The target was POX18, an oleate-induced peroxisomal protein from Candida maltosa. Its binding site combined helices and loops toward the C-terminus with a helix end and loop residues from earlier in the chain. The binder was an antibody Fv.

Target sequence: SVEVDGFNASPLFKELHEGLADKSKAEEAVKAVNAVIVITLKNKEGKEQSWVLDLKKAGTLAKVDGAAPKGDVQLILKDVDFVKLANNKVNGQKLFMNGKLKVKGNMMKATAIESVFKKLDPRPKL

Starting design: VH: QITLKESGPTLVKPTQTLTLTCTFSGFPLTTSIVAVSWIRQPPGKALEWLALIFGNDNKFNNPSLKSRLTVTKDTSKNQVVLTMTNMDPVDTATYYCARYYNPKSLDYWGQGTLVTVSS VL: DIQMTQSPSSLSTSVGDRVTITCRASQGISDSLAWYQQKPGKAPKLLIYEASTLQSGVASRFSGSGSGTDFTFTISSLQPEDVATYFCQQQYNVPLTFGQGTKLEIK

Structure prediction before any mutation:
Amino acid sequence: SVEVDGFNASPLFKELHEGLADKSKAEEAVKAVNAVIVITLKNKEGKEQSWVLDLKKAGTLAKVDGAAPKGDVQLILKDVDFVKLANNKVNGQKLFMNGKLKVKGNMMKATAIESVFKKLDPRPKL
Amino acid sequence: QITLKESGPTLVKPTQTLTLTCTFSGFPLTTSIVAVSWIRQPPGKALEWLALIFGNDNKFNNPSLKSRLTVTKDTSKNQVVLTMTNMDPVDTATYYCARYYNPKSLDYWGQGTLVTVSS
Amino acid sequence: DIQMTQSPSSLSTSVGDRVTITCRASQGISDSLAWYQQKPGKAPKLLIYEASTLQSGVASRFSGSGSGTDFTFTISSLQPEDVATYFCQQQYNVPLTFGQGTKLEIK
Repeated sequence: SVEVDGFNASPLFKELHEGLADKSKAEEAVKAVNAVIVITLKNKEGKEQSWVLDLKKAGTLAKVDGAAPKGDVQLILKDVDFVKLANNKVNGQKLFMNGKLKVKGNMMKATAIESVFKKLDPRPKL
Repeated sequence: QITLKESGPTLVKPTQTLTLTCTFSGFPLTTSIVAVSWIRQPPGKALEWLALIFGNDNKFNNPSLKSRLTVTKDTSKNQVVLTMTNMDPVDTATYYCARYYNPKSLDYWGQGTLVTVSS
Repeated sequence: DIQMTQSPSSLSTSVGDRVTITCRASQGISDSLAWYQQKPGKAPKLLIYEASTLQSGVASRFSGSGSGTDFTFTISSLQPEDVATYFCQQQYNVPLTFGQGTKLEIK
């Protein structure tokens, strides 16, 4: 399971995981990004959790058990800010400029992630 | 059919502000996967990237020119506008706009416009 | 900033010859490298992206390889229409940066 108790992002990760089960969507995402993305979130209680979005080969999303791999890109931000970003309630560049989003690694590949989330998450925006 | 075309003045005096418009067609500029970028090339010299703006309005400017550059877009007109302040003769170059498409990089270019900065 | 060092700066060779141009990045950029062709008075044309992927409509005699810091561009059999300046560009991080170019001529 990709869901983790205490993280507001859990329903979003469920939708991304289910979206990637569609092979045509997974292949499109791999072509658009061609990178392993590590997403590290911190919740309100201060707990950190990472997920690996493999958009280089497998087209999969998995929860990290143990140490997070390096990946080609690491996104580091608060759980609540990630949910806002994925729901298009805040712009990723704004979070980056405000210091709320830290990006390690391939910046140009990181810019594509918002479009991938939008295509994989069919839920209406609130 | 993807096209981009640069327009604006070809002669600018030192200290003046340059405004260039990129008019594009054949693709939407609406998502974070596609951007329009500005690049310049002084005569006989290497290309220098200036700025880009993505369809979701993410903007990046070359830090070597940071306070001089502003990039904006008007998607209803299919236009991206570059403003560059305090022009100097060393800024004489051909200015290009090009589409940046992840992961292809700069896959379609305009023909370029030569901007001469001279008294 | 990521510096791109390209070699050679110029090259003169014969139709039918194999052409090799190299590009070195000042830091690792994985496969995030593009190659362009520019003819005099014309805009650059994208040939290869992500080190080795050929752009649609580009002749198969053009190829690229490499990852990390060292990249190679090859023309398998030089044609008269290939006279141009060729340059690499890293697509890893902003500012996007270009090699200084390799001017290719025919003897």

All structures and outcomes were computed rather than measured, with each effect judged by comparing predicted interfaces. Numbering is sequential along each chain and follows no antibody scheme. Binder residues are marked VH or VL, and unmarked residues belong to the target.

In the starting design, VH Y100 and VL L96 lay against M108, while VL Y92 paired its backbone with those of M107 and M108. VH F54 and VH F60 covered T111, VH S32 hydrogen-bonded to S115, and VH N56 did so to E114. VL E50 engaged N34 and K109.

Round 1 combined VH T30→S + VH T31→S + VL S30→D + VL Q91→E, and ranked worse than the start, which was retained. The new aspartate in CDR-L1 lay near target D72, and the glutamate in CDR-L3 brought a charge to the fringe of M108 without gaining a salt bridge. Both serines made little or no contact. Repulsion or an unpaired charge may have been responsible, but no mutation was tested alone.

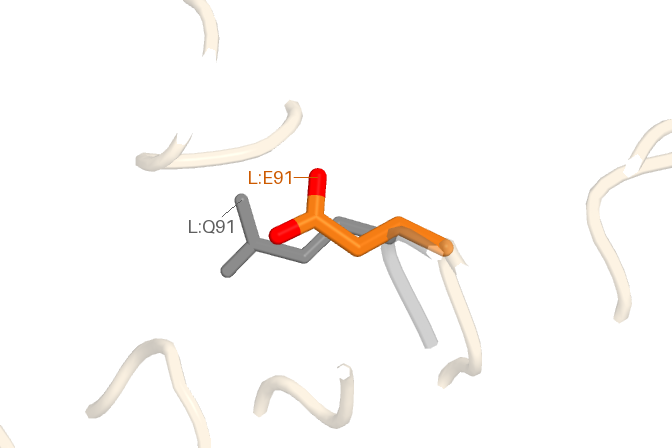
VL Q91→E is shown with the old side chain gray and the new one orange; target residues are blue in close-ups, though none is near enough to appear here. Each close-up shows one of several predicted models, with close polar atoms joined by dashes; the text counts only contacts that most of the models share.

In round 2, VL E50→L ranked better and became the best design so far. This CDR-L2 glutamate had formed a hydrogen bond with N34 and a salt bridge with K109, whereas leucine only grazed them. VH N102 also lost a hydrogen bond to the M108 backbone. The contacts did not explain the improvement.

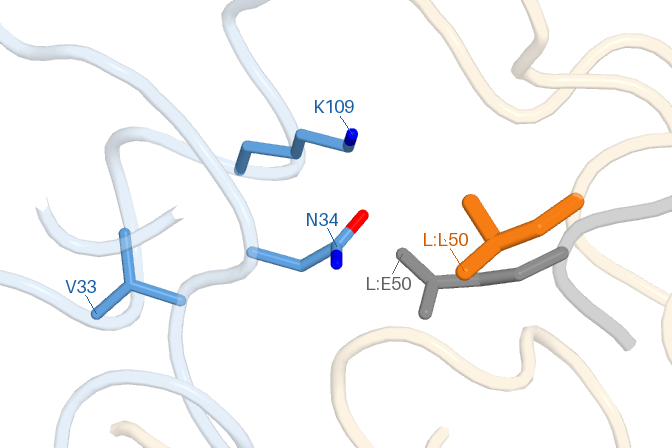
VL E50→L is shown with target V33, N34 and K109.

Round 3 introduced VH P103→T, which left the ranking about the same and was not kept. Proline in CDR-H3 had rested against N34, and threonine rested against V33 instead. Hydrogen bonds gained elsewhere may have been offset by losses, including a salt bridge from VL D31 to K109.

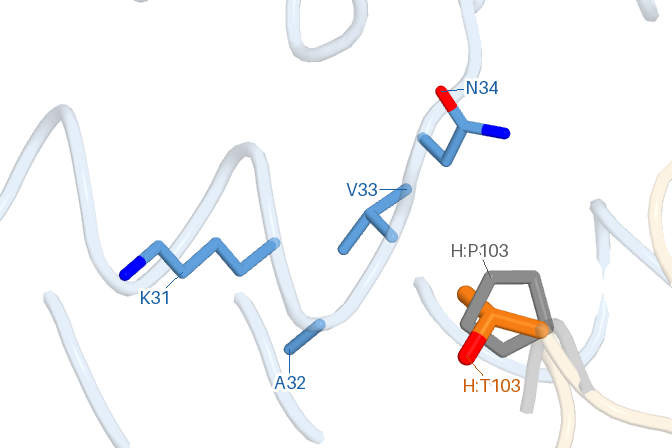
VH P103→T is shown beside target K31, A32, V33 and N34.

With VH I33→T in round 4, the design ranked worse, so isoleucine stayed. Both side chains contacted A112 from CDR-H1, and the variant even gained hydrogen bonds elsewhere. The contacts offered no clear cause, although a smaller, more polar residue might cover the alanine methyl group less well.

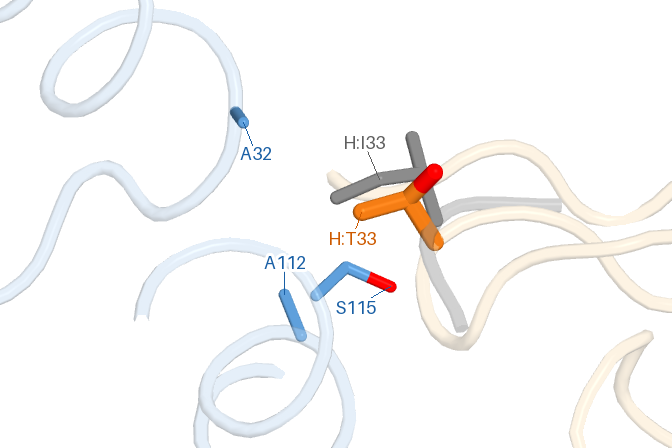
VH I33→T is shown with target A32, A112 and S115.

Round 5 tested VH Y100→F, which ranked about level with the best design so far and was set aside. Either ring in CDR-H3 lay against M108, suggesting that the tyrosine hydroxyl added little to this nonpolar contact.

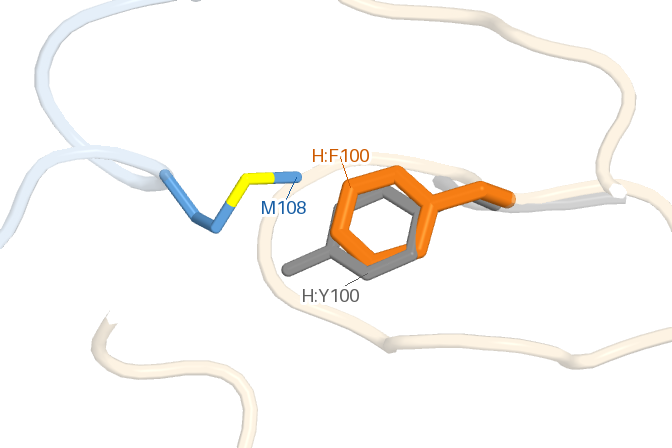
VH Y100→F is shown next to target M108.

In round 6, VL N93→W ranked slightly better and was carried forward. Asparagine in CDR-L3 had only brushed M107 and M108, but tryptophan spread across F96, V103, G105 and M107. Its broad indole ring probably suited this largely hydrophobic patch better than a short polar amide did.

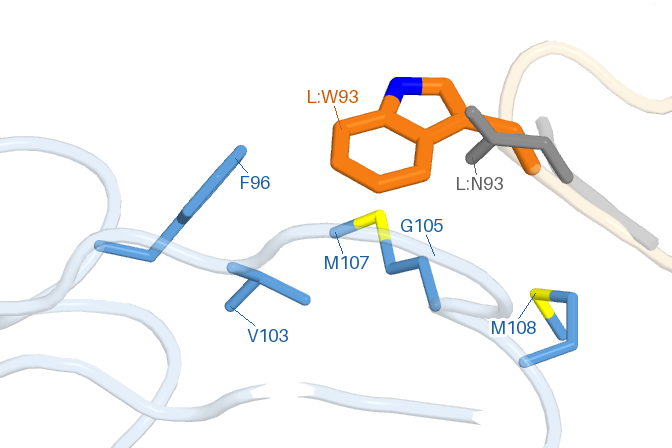
VL N93→W is shown with target F96, V103, G105, M107 and M108.

The mutation in round 7, VH N56→K, ranked far worse and was discarded. The CDR-H2 asparagine had hydrogen-bonded to E114. Lysine lost that bond and put its positive charge near K118, while CDR-H1 lost some contacts with A112 and S115. A nearby glutamate might seem to invite lysine, but the lost bond and repulsion from K118 probably outweighed any attraction.

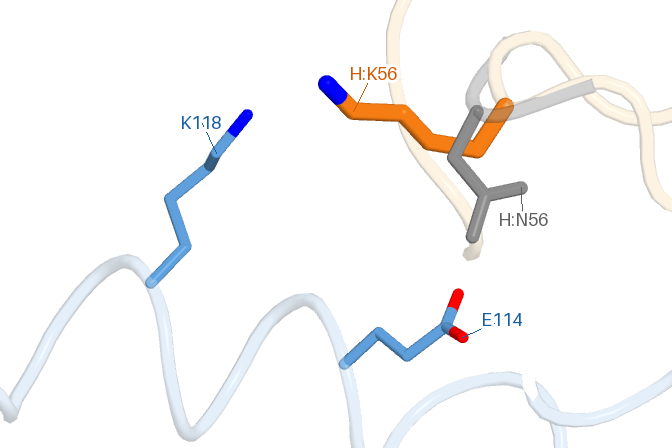
VH N56→K is shown with target E114 and K118.

Round 8 repeated VH P103→T, now in the presence of VL W93. The ranking again hardly moved, and proline was retained. Threonine replaced the packing against N34 with glancing contacts along K31 to N34 and formed no hydrogen bond of its own to the target.

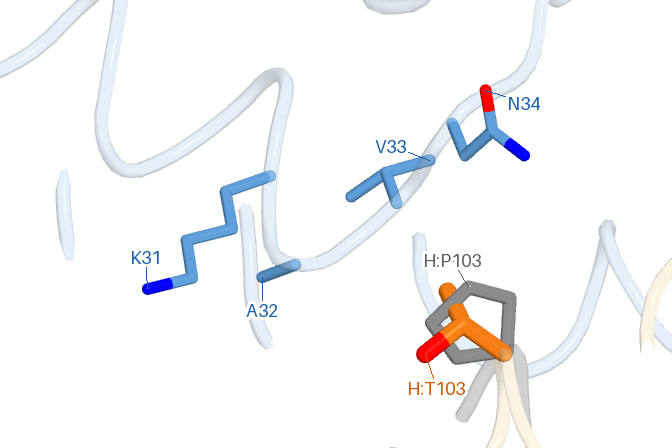
VH P103→T is shown alongside target K31, A32, V33 and N34.

Round 9 brought together VH N58→Y + VH Y101→H + VH N102→I + VH P103→T. The combination ranked slightly better, and all four were adopted. In CDR-H2, asparagine had hydrogen-bonded to N91 and E114 and touched Q93; tyrosine bonded to the G92 backbone and lay across G92, Q93 and T111.

In CDR-H3, histidine just reached A32, where tyrosine had made no lasting contact. Isoleucine exchanged asparagine's contacts with T111 and A112 for a hydrogen bond from its own backbone to K109. Threonine kept the packing against N34 and added hydrogen bonds to K109 and the V33 backbone. Since it had twice been neutral alone, its new bonds may have depended on its altered neighbours, but the gain could not be assigned to any one mutation.

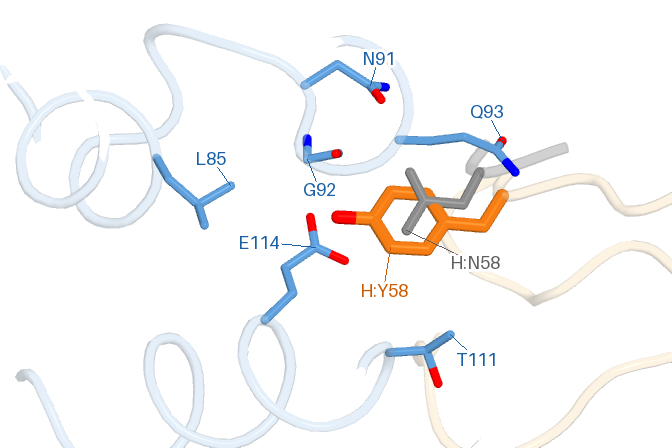
VH N58→Y is shown with target L85, N91, G92, Q93, T111 and E114.

In round 10, VL S30→G + VL L50→E ranked slightly better and became the best design so far. Glycine gave up a marginal contact with D72, and the restored glutamate regained its hydrogen bond to N34 and salt bridge with K109. Leucine had been preferred in round 2, so glutamate was not inherently superior here. The remodelled CDR-H3, which engaged the same target residues, may have shifted the preference, or glycine may have supplied the gain.

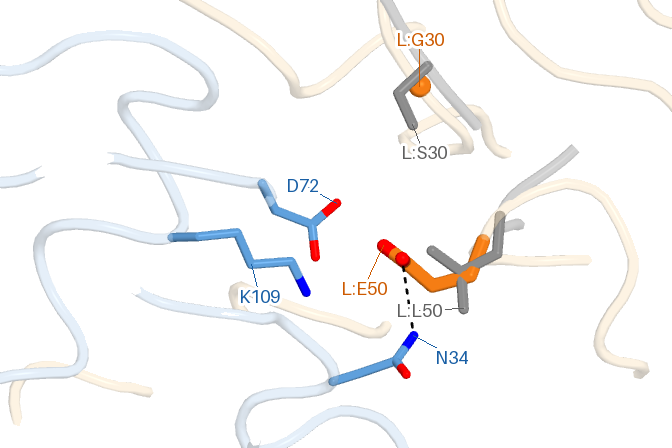
VL L50→E + VL S30→G are shown with target N34, D72 and K109.

VH H101→F, in round 11, made no appreciable difference to the ranking and was not adopted. Histidine had by now settled against A32, whereas phenylalanine held no stable contact. VH I33 picked up contact with A32, perhaps compensating.

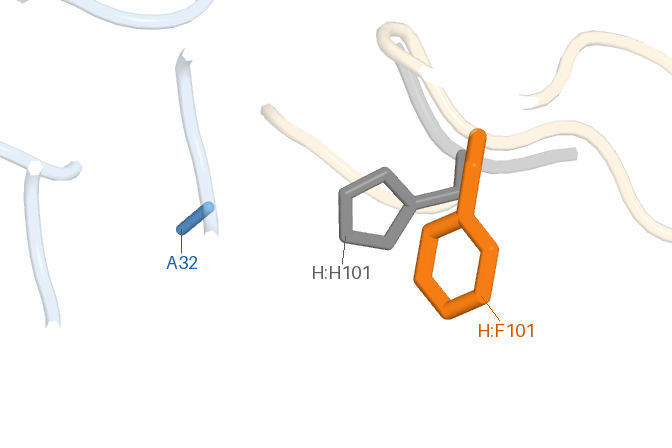
VH H101→F is shown near target A32.

Round 12 applied VH I33→L + VH Y58→N + VH H101→T + VL Y92→I, a set that ranked worse and was dropped. VH L33 and VL I92 preserved their predecessors' contacts. VH N58 still reached Q93 and E114 but lost the tyrosine's hold on G92 and T111. VH T101 no longer met A32, and VH T103 lost its bonds to the A32 and V33 backbones. These losses in CDR-H2 and CDR-H3 were plausible causes, though their shares could not be separated.

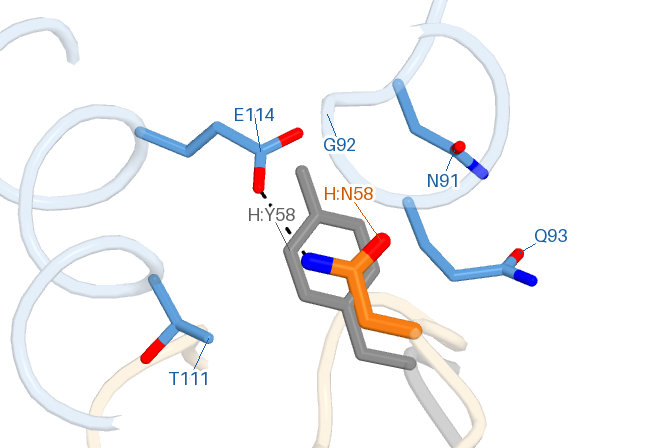
VH Y58→N is shown with target N91, G92, Q93, T111 and E114.

Round 13 combined VH Y100→F + VL D31→N + VL Y92→I + VL W93→N and ranked about the same, leaving the best design so far in place. VH F100 still met M108, and VL I92 kept the backbone bond to M107, which needs no particular side chain. VL N31 lost the aspartate's salt bridge with K56, and VL N93 lost the packing against V103 and M107. New contacts from VH L52 and VH I102 to M108 may have made up for the small advantage of tryptophan.

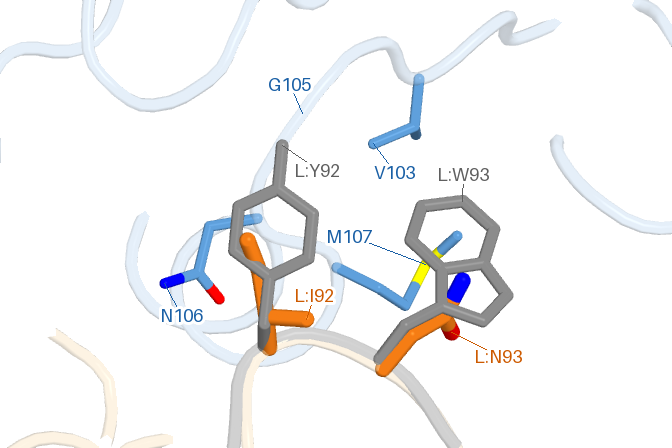
VL Y92→I + VL W93→N are shown with target V103, G105, N106 and M107.

Tested alone in round 14, VL D31→N left the ranking essentially unchanged and was not kept. The salt bridge from CDR-L1 to K56 disappeared, and asparagine found no lasting partner. That ion pair apparently contributed little, as is common when water competes for both charges.

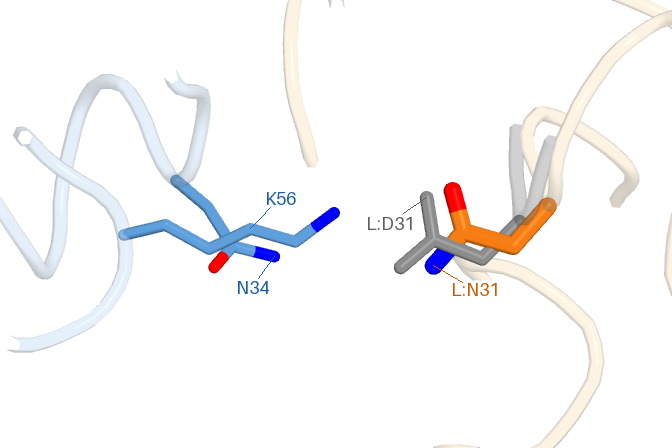
VL D31→N is shown with target N34 and K56.

In round 15, VH L52→I + VH T103→F ranked far worse, and neither mutation was retained. Leucine and isoleucine in CDR-H2 both only skimmed M108. Phenylalanine lay against V33, N34, A35 and K109, but could not replace threonine's hydrogen bonds to K109 and the A32 and V33 backbones. VH S32 also lost bonds to S115. Covering polar groups with a bulky ring was the likelier cause, although an effect of the isoleucine could not be excluded.

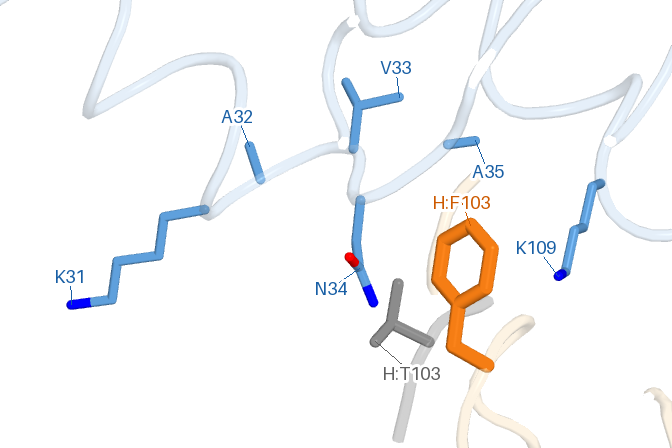
VH T103→F is shown with target K31, A32, V33, N34, A35 and K109.

The best design overall was that of round 10, which ranked far better than the start and had a confidently predicted interface. It carried VH N58→Y + VH Y101→H + VH N102→I + VH P103→T + VL S30→G + VL N93→W, with VL E50 back at its starting identity.

Final design: VH: QITLKESGPTLVKPTQTLTLTCTFSGFPLTTSIVAVSWIRQPPGKALEWLALIFGNDYKFNNPSLKSRLTVTKDTSKNQVVLTMTNMDPVDTATYYCARYHITKSLDYWGQGTLVTVSS VL: DIQMTQSPSSLSTSVGDRVTITCRASQGIGDSLAWYQQKPGKAPKLLIYEASTLQSGVASRFSGSGSGTDFTFTISSLQPEDVATYFCQQQYWVPLTFGQGTKLEIK

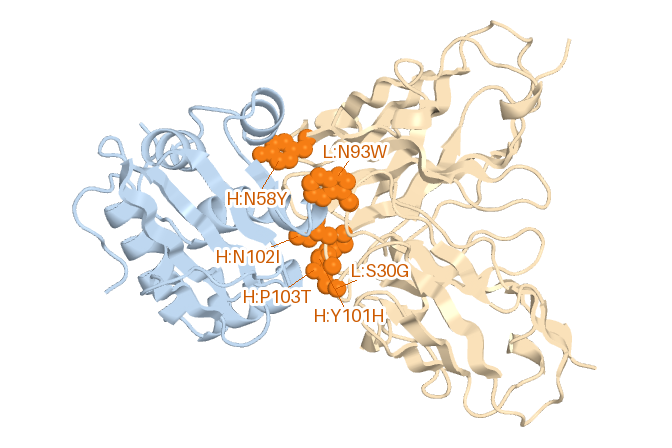
The final complex is shown with the target pale blue, the binder pale orange and the side chains that differ from the start as orange spheres.

Taken together, the predictions favored nonpolar cover over V103, M107, M108 and T111. VH F54, VH F60, VL V94 and VL L96 supplied it, along with either tyrosine or phenylalanine at VH 100, while tryptophan at VL 93 gave a slight benefit. VL 92 provided a backbone bond to M107. Tyrosine at VH 58 spanned G92, Q93, T111 and E114, though it was only assessed in combinations. Along the helix bearing A112, E114 and S115, the preferred design had hydrophobic isoleucine at VH 33 and small, neutral hydrogen-bonding residues at VH 32 and VH 56. Near A32 to N34 and K109, it used threonine at VH 103 within the remodelled CDR-H3.

Salt bridges were less dependable contributors to predicted binding: that of VL D31 was dispensable, and the value of VL E50 remained ambiguous. The predictions argued against lysine at VH 56 near K118 and threonine at VH 33. With the lesser certainty of combined mutations, they also disfavored a bulky aromatic residue at VH 103 and added negative charge at VL 30, near D72, or at VL 91.